Biochemist: The target is a restriction endonuclease type IV Mrr domain-containing protein from Methanohalobium evestigatum.

Target sequence: MNITHQNFESMLWKELLQEVENYYKNRGYHVQRIPGIDTGADLLATLEGVEKVSIKICSREFASVSTVHEVSSAKIYYRCDRAEIINTEPFSKEVELLADVIDVKLINRNELGNIVEKY

Starting antibody Fv, each chain numbered sequentially: VH: QVQLVQSGAEVKKPGASVKVSCKASGYTFTNYDMHWVRQAPGQGLEWMGTIGILFGRTNYAQKFQGRVSMTRDTSTSTVYMELSSLRYEDTAVYYCARIRGGYDDEISSYSFDALDYWGQGTLVTVSS VL: QSVLTQPASVSGSPGQSITISCTGTSSDGRYVYVDSWYQQHPGKAPKLMIYEVNERASGVSSRFSGSKSGNTASLTISGLQAEDEADYYCFSLVDKYTWVFGGGTKLTVL

Predicted complex (target, then binder):
Amino acid sequence: MNITHQNFESMLWKELLQEVENYYKNRGYHVQRIPGIDTGADLLATLEGVEKVSIKICSREFASVSTVHEVSSAKIYYRCDRAEIINTEPFSKEVELLADVIDVKLINRNELGNIVEKY
Amino acid sequence: QVQLVQSGAEVKKPGASVKVSCKASGYTFTNYDMHWVRQAPGQGLEWMGTIGILFGRTNYAQKFQGRVSMTRDTSTSTVYMELSSLRYEDTAVYYCARIRGGYDDEISSYSFDALDYWGQGTLVTVSS
Amino acid sequence: QSVLTQPASVSGSPGQSITISCTGTSSDGRYVYVDSWYQQHPGKAPKLMIYEVNERASGVSSRFSGSKSGNTASLTISGLQAEDEADYYCFSLVDKYTWVFGGGTKLTVL
Repeated sequence: MNITHQNFESMLWKELLQEVENYYKNRGYHVQRIPGIDTGADLLATLEGVEKVSIKICSREFASVSTVHEVSSAKIYYRCDRAEIINTEPFSKEVELLADVIDVKLINRNELGNIVEKY
Repeated sequence: QVQLVQSGAEVKKPGASVKVSCKASGYTFTNYDMHWVRQAPGQGLEWMGTIGILFGRTNYAQKFQGRVSMTRDTSTSTVYMELSSLRYEDTAVYYCARIRGGYDDEISSYSFDALDYWGQGTLVTVSS
Repeated sequence: QSVLTQPASVSGSPGQSITISCTGTSSDGRYVYVDSWYQQHPGKAPKLMIYEVNERASGVSSRFSGSKSGNTASLTISGLQAEDEADYYCFSLVDKYTWVFGGGTKLTVL
């Protein structure tokens, strides 16, 4: 991924979102964008007959407990089977504990490299 | 069949507040964000801010921070924009506009910037 | 501060093709990518013409097309007609939750 210092934060988020879409599309999912500032999910990925996944993408910001709750609510609203948060920053222990309890998958920086490189 | 119907024209004095409404119909209201855009006489379009309908989160253009408040009422499918401490320069037509690409449109990750339906506009005149 | 720069006016004769440019820059050098275009006739609300750089909105004539090269987007109108005389605006997401319009271009059909 080629990110310039001049467009760093905006480009990274846009590019990450597009690469996550490509990741799921390459695995056979239909992917749709949920635009907006207040949706609890940025992408919905559907593998027909198998599962529907809601995905929240955070770039250069720390996911909070509030983020995890919004993601869990969005999963229910969009009738998904599971939910993920993909974040370029580390997750706090508090967020990790909550996400584990309410079954929200956290994908951190180490896993992010694997997603980006494999599309 | 998508419609955005705004409240009627208003005349206000400097220092007052105005609250413009935008009633949505013909789509699932909570699936789309709503933007507010204004246009002063003889001027271009100016983005004021957006409100997310599902959870009510807002983000405002820096110019309006502290003077603008956007709210929604999901029971009536209505968005409101309130602008306070009105100045002569706030004389403008105010539009609500829906961003394309909510759940119902099934768009890709490359679609960010399409205001596909607009309200008819509300003229707010600030005069003595 | 991010800025979308459009020419203030362009003109053409009926039947000609014209192009309106929109270049996205910010004062801190960040790139701004333009995705949509709007047409506005006097006294009317804006109308979405092009989205996703080059996709025509429903009901928009095939005479309208969009393209992008680097941080400059272009709206091209072929077979120019009198009803195309209007103001045209580009629009872009410039930060995760922040948008901006270009300054607008008045198209005159001579």

Structural biologist: Every structure and outcome here is a computer prediction, not a measurement.

Biochemist: How do heavy Ser111Thr, light Val32Thr and light Lys96Val fare together?

Structural biologist: They score below the starting design, which we keep. Light Lys96 lies against the target's Trp13, hydrogen-bonds to its Ile57 backbone and pairs with its Glu61. Valine cannot supply that reach or charge, though with three changes and no reliable placement, the cause is uncertain.

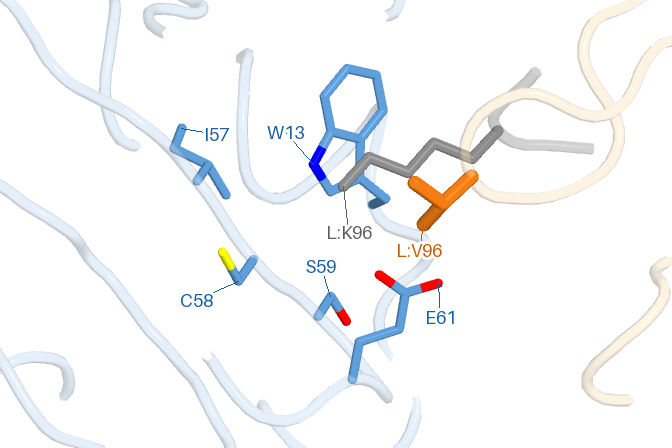
Light Lys96Val near the target's Trp13, Ile57 and Glu61, with the old side chain gray, the new one orange and target residues blue. Each close-up shows one of several predicted models, with close polar atoms joined by dashes; only those that persist from model to model count as bonds in the text.

Biochemist: What about heavy Arg57Asn with heavy Asp105Ser?

Structural biologist: This candidate also scores below the start. Heavy Arg57 touches the target's Ile37 and Asp38 and forms a salt bridge with Glu70, which neutral asparagine cannot make. Heavy Asp105 has no consistent partner. The new complex is too uncertain to interpret.

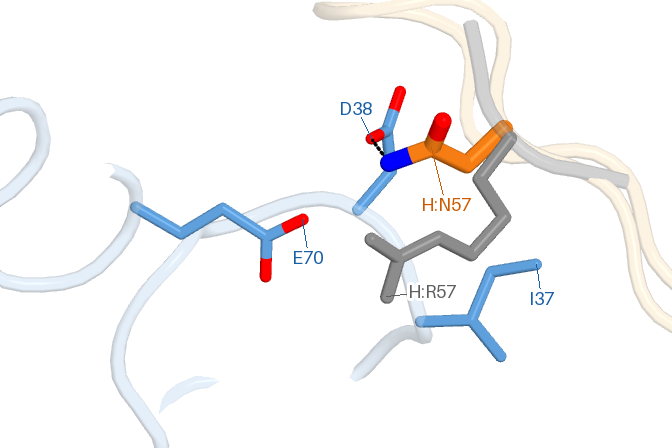
Heavy Arg57Asn beside the target's Ile37, Asp38 and Glu70.

Biochemist: And heavy Phe55Lys and Arg57Asn, with light Tyr33Asp and Trp99Tyr?

Structural biologist: That scores above the start, and all four carry forward. The antibody repositions. In CDR-H2, heavy Asn57 trades the bridge to the target's Glu70 for another hydrogen bond to Asp38. Heavy Lys55 gives up phenylalanine's contacts with the target's Thr39 and Ser73 but stays against Asp38, whose charge may suit it. Light Asp33 gains a backbone bond to the target's Lys14, while light Tyr99 loses touch with Ile37. No single change can claim the credit.

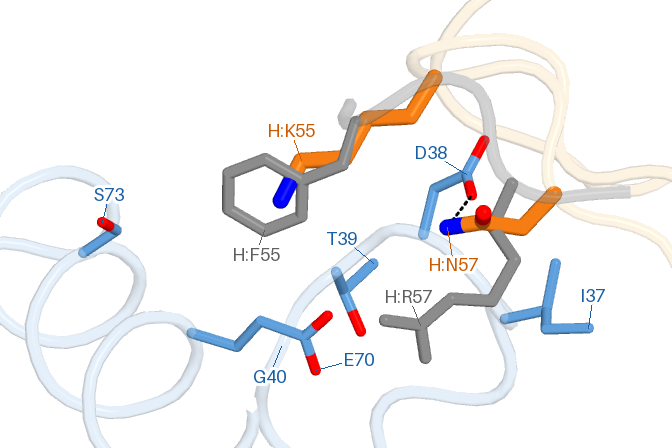
Heavy Arg57Asn and Phe55Lys around the target's Ile37, Asp38, Thr39 and Glu70.

Biochemist: What do heavy Gly52Tyr and Leu54Asn do?

Structural biologist: They score far below the best design so far, with no dependable placement. Heavy Gly52 sits by the target's Ile37 and Asp38, and heavy Leu54 bonds to Asp38 through its backbone. A tyrosine ring may crowd this close approach.

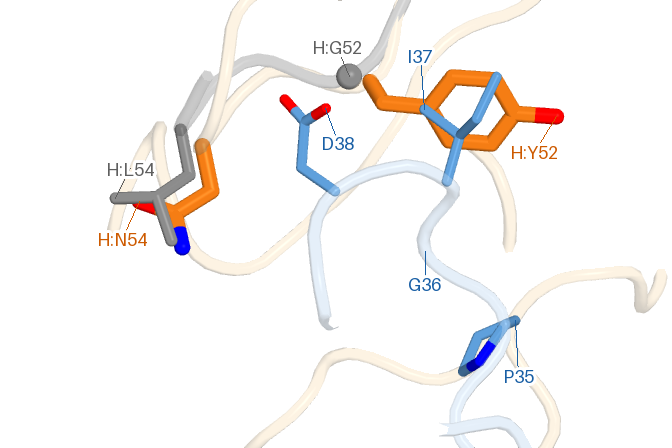
Heavy Gly52Tyr and Leu54Asn, laid onto the earlier pose, near the target's Pro35 to Asp38.

Biochemist: How about heavy Ile99Leu and Tyr110Ser, in CDR-H3?

Structural biologist: The pair scores above the best design so far and is kept. Heavy Leu99 rests against the target's Pro35, a nonpolar contact that isoleucine does not hold, perhaps because it branches differently. Heavy 110 only grazes the target with either side chain. Light Tyr97 loses a bond to the target's Asp42.

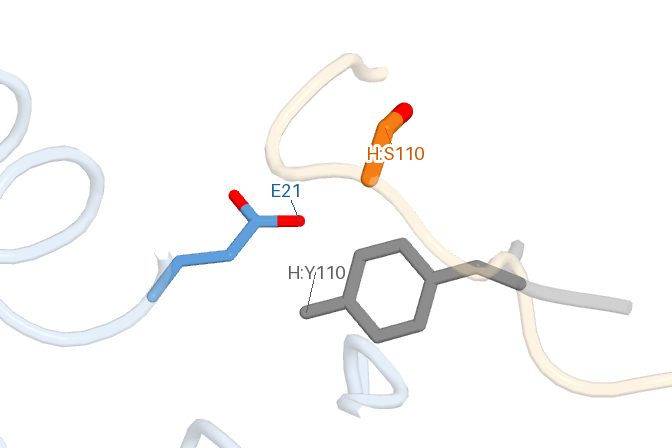
Heavy Tyr110Ser near the target's Glu21, with the old binder laid onto the new pose.

Biochemist: Suppose we make heavy Asn57Arg, light Asp33Gly and light Lys96Glu?

Structural biologist: The result is about level, so they are not adopted. In a shifted arrangement, heavy Arg57 regains the target's Glu70, and light Gly33 keeps the backbone bond to Lys14. Light Glu96 swaps the target's Glu61 for Lys56 as its partner but approaches the like-charged Asp42. With both charges nearby, either choice seems to bring attraction and repulsion.

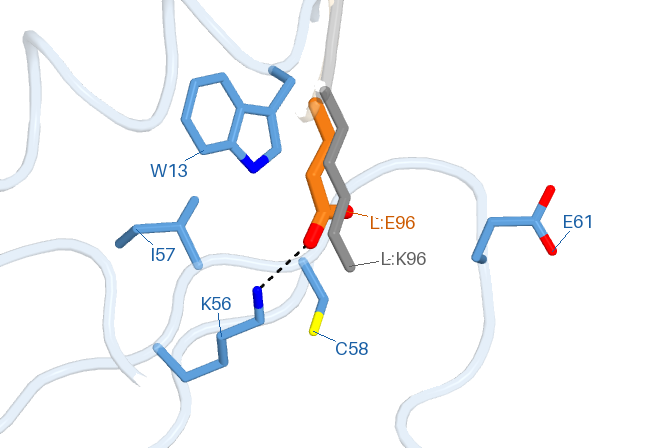
Light Lys96Glu among the target's Trp13, Lys56 and Glu61.

Biochemist: What happens with heavy Asp33Phe and light Tyr31Arg?

Structural biologist: They land far below the best design so far, and the antibody cannot be placed reliably. Heavy Asp33 fits against the target's Gly36 and hydrogen-bonds to the Ile37 backbone. Phenylalanine is bulkier and its ring cannot make that bond, a likelier cause than altering light Tyr31, which only brushes the target's Glu15.

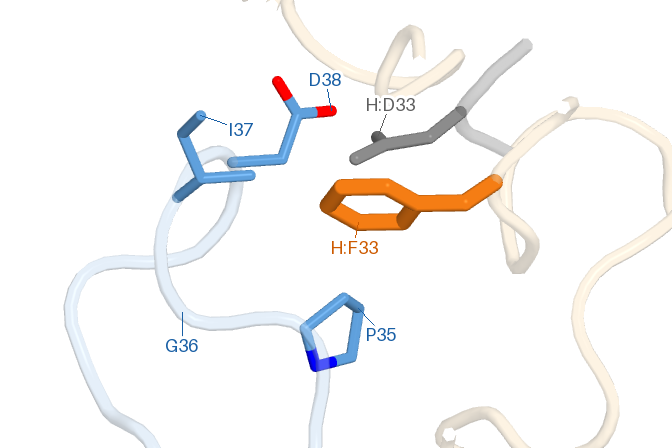
Heavy Asp33Phe beside the target's Gly36 and Ile37.

Biochemist: And heavy Ser110Asp with light Tyr31Arg, Ser92Arg and Tyr97Ser?

Structural biologist: That scores below the best design so far. Light Tyr97 covers the target's Gly36 and Ile37 and hydrogen-bonds to Lys56, whereas serine only skims Ile37, probably being too short. The three new charges find no firm partners, and light Arg30 loses its bridge to the target's Glu15.

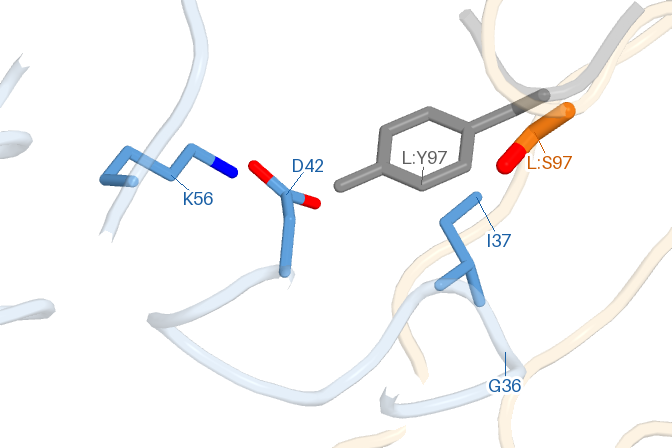
Light Tyr97Ser near the target's Gly36, Ile37 and Lys56.

Biochemist: What of heavy Thr50Tyr, heavy Gly56Asp and light Tyr97Gln?

Structural biologist: These score far below the best design so far, leaving no trustworthy complex. Heavy Gly56 bonds through its backbone to the target's Asp38, so aspartate could bring repulsion. Heavy Tyr50 may crowd the target's Ile37, and light Gln97 lacks the ring that covers it.

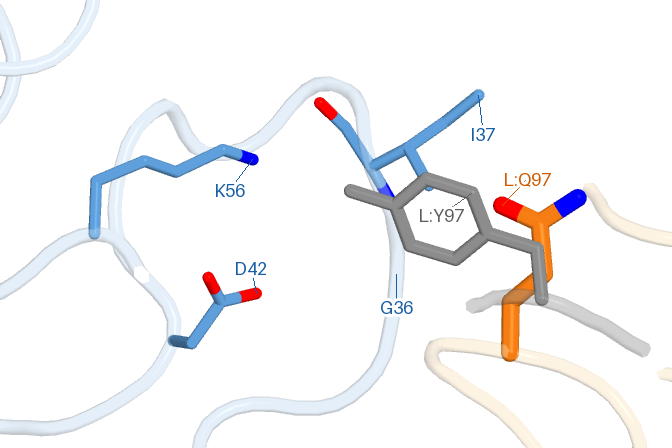
Light Tyr97Gln by the target's Gly36, Ile37 and Lys56.

Biochemist: How do heavy Leu54Arg and light Ser26Asp compare?

Structural biologist: They roughly tie with the best design so far, which stays. Heavy 54 still bonds to the target's Asp38 through its backbone, with no added salt bridge, and light 26 still touches the target's Leu12. Neither contact appears to need a particular side chain.

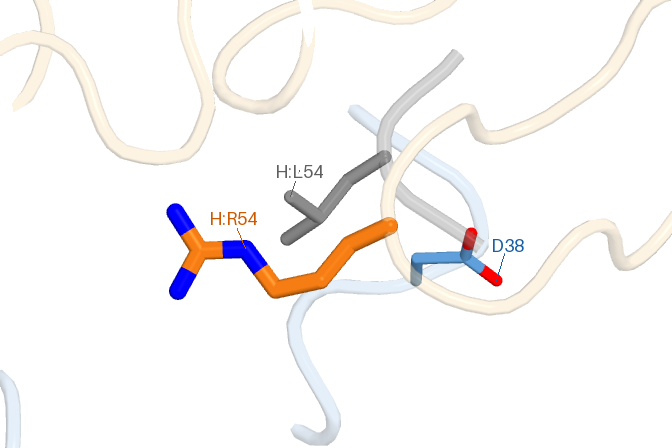
Heavy Leu54Arg next to the target's Asp38.

Biochemist: What about heavy Thr50Lys, Lys55Leu and Ser110Glu, plus light Val32Thr?

Structural biologist: The candidate falls far below the best design so far. Heavy Leu55 still touches the target's Asp38 but loses the backbone bond, and the other three make little or no contact. The antibody moves, gaining some contacts but losing those of heavy Leu99 with the target's Pro35 and light Arg30 with Glu15. Those losses may outweigh the gains.

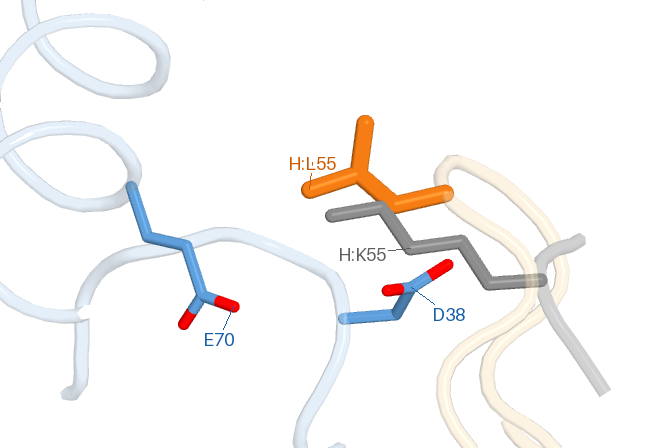
Heavy Lys55Leu near the target's Asp38 and Glu70.

Biochemist: And heavy Gly101Ile with light Tyr31Leu, Leu93Val and Tyr97Met?

Structural biologist: They score below the best design so far. Heavy Ile101 gains contact with the target's Pro35, and light Leu31 remains peripheral. However, the shorter light Val93 loses the target's Trp13, and light Met97 covers Gly36 and Ile37 without a hydroxyl for Lys56. Extra nonpolar contact apparently does not compensate.

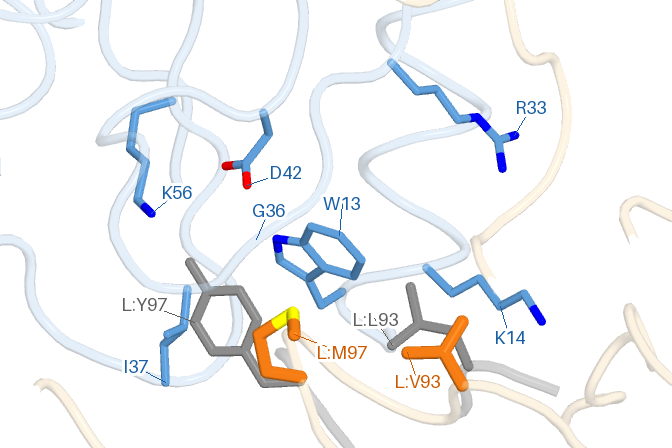
Light Tyr97Met and Leu93Val near the target's Trp13, Lys14, Gly36, Ile37 and Lys56.

Biochemist: What comes of heavy Tyr32His, Ile53Leu and Asp105Ser?

Structural biologist: They score above the best design so far, and all carry forward. Heavy Leu53 adds a backbone bond to the target's Asp38, and heavy Leu54 and Tyr103 now lie against that residue too, suggesting a snugger loop. Heavy His32 makes no lasting contact, and heavy Ser105 only grazes the target. Both Asp105Ser and Arg57Asn have now appeared in higher- and lower-scoring candidates, so context seems to matter.

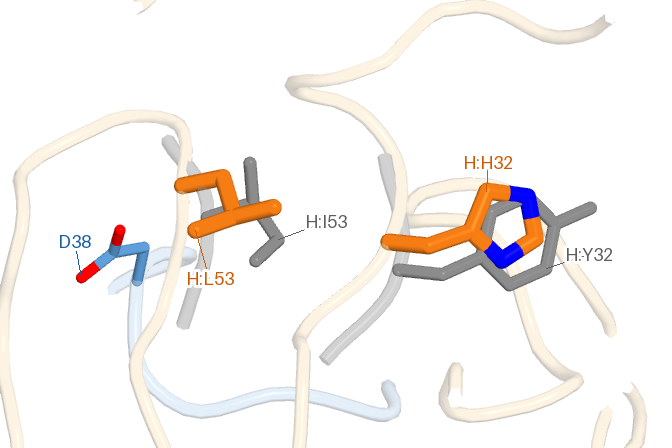
Heavy Ile53Leu and Tyr32His with the target's Asp38.

Biochemist: And heavy Leu53Tyr with Gly56Ser?

Structural biologist: That scores below the best design so far. Heavy Tyr53 reaches the target's Pro35 backbone, Gly36 and Thr39 but gives up the bond to Asp38, which heavy Ser56 keeps. Heavy Asn57 loses the target's Ile37, and heavy Leu99 loses Pro35. The larger ring may unsettle its neighbors.

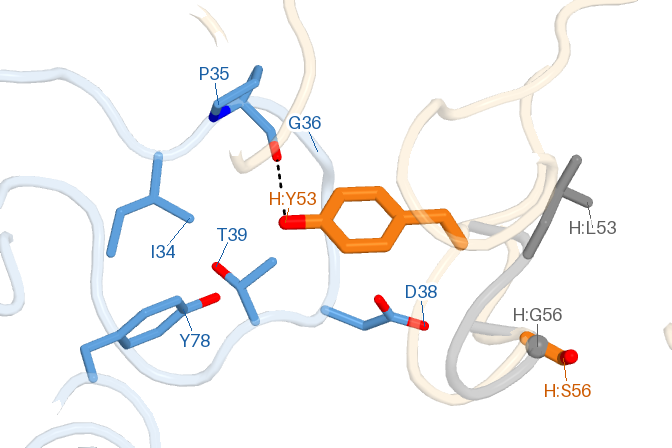
Heavy Leu53Tyr and Gly56Ser near the target's Pro35, Gly36, Asp38 and Thr39, with the old binder laid onto the new pose.

Biochemist: Which design is best overall?

Structural biologist: The one that adds heavy Tyr32His, Ile53Leu and Asp105Ser to the earlier gains. It scores far above the start, with a moderately confident predicted interface.

Final sequence: VH: QVQLVQSGAEVKKPGASVKVSCKASGYTFTNHDMHWVRQAPGQGLEWMGTIGLLKGNTNYAQKFQGRVSMTRDTSTSTVYMELSSLRYEDTAVYYCARLRGGYDSEISSSSFDALDYWGQGTLVTVSS VL: QSVLTQPASVSGSPGQSITISCTGTSSDGRYVDVDSWYQQHPGKAPKLMIYEVNERASGVSSRFSGSKSGNTASLTISGLQAEDEADYYCFSLVDKYTYVFGGGTKLTVL

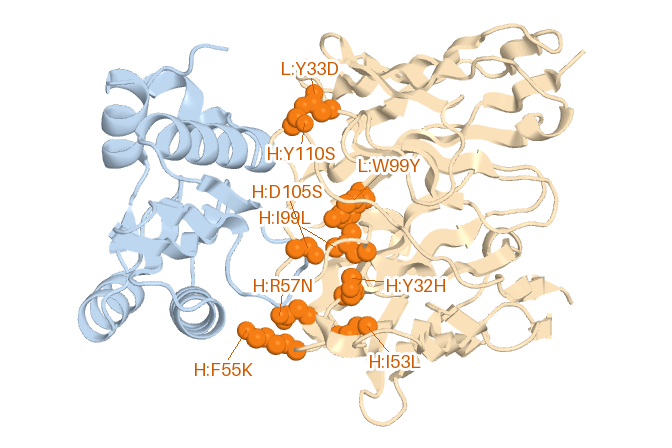
The final complex, with the target pale blue, the binder pale orange and side chains that differ from the start as orange spheres.

Biochemist: What does this target want from a binder?

Structural biologist: The predictions favor a close grip on its loop from Pro35 to Asp38. Heavy 53 to 57 surround the target's Asp38 with backbone hydrogen bonds, supplemented by heavy Lys55 and Asn57. The rest of that loop suits a small hydrogen-bond acceptor at heavy 33, leucine at heavy 99 and tyrosine, with both ring and hydroxyl, at light 97. Nearby, the target's Trp13 suits light Leu93, and its Glu15 pairs with light Arg30.

The predictions disfavor bulk at heavy 33, 50 and 52, an aromatic ring at heavy 53, replacing heavy Gly56 or light Tyr97, and adding charges without partners. Since the changes always come in groups, each preference remains an inference.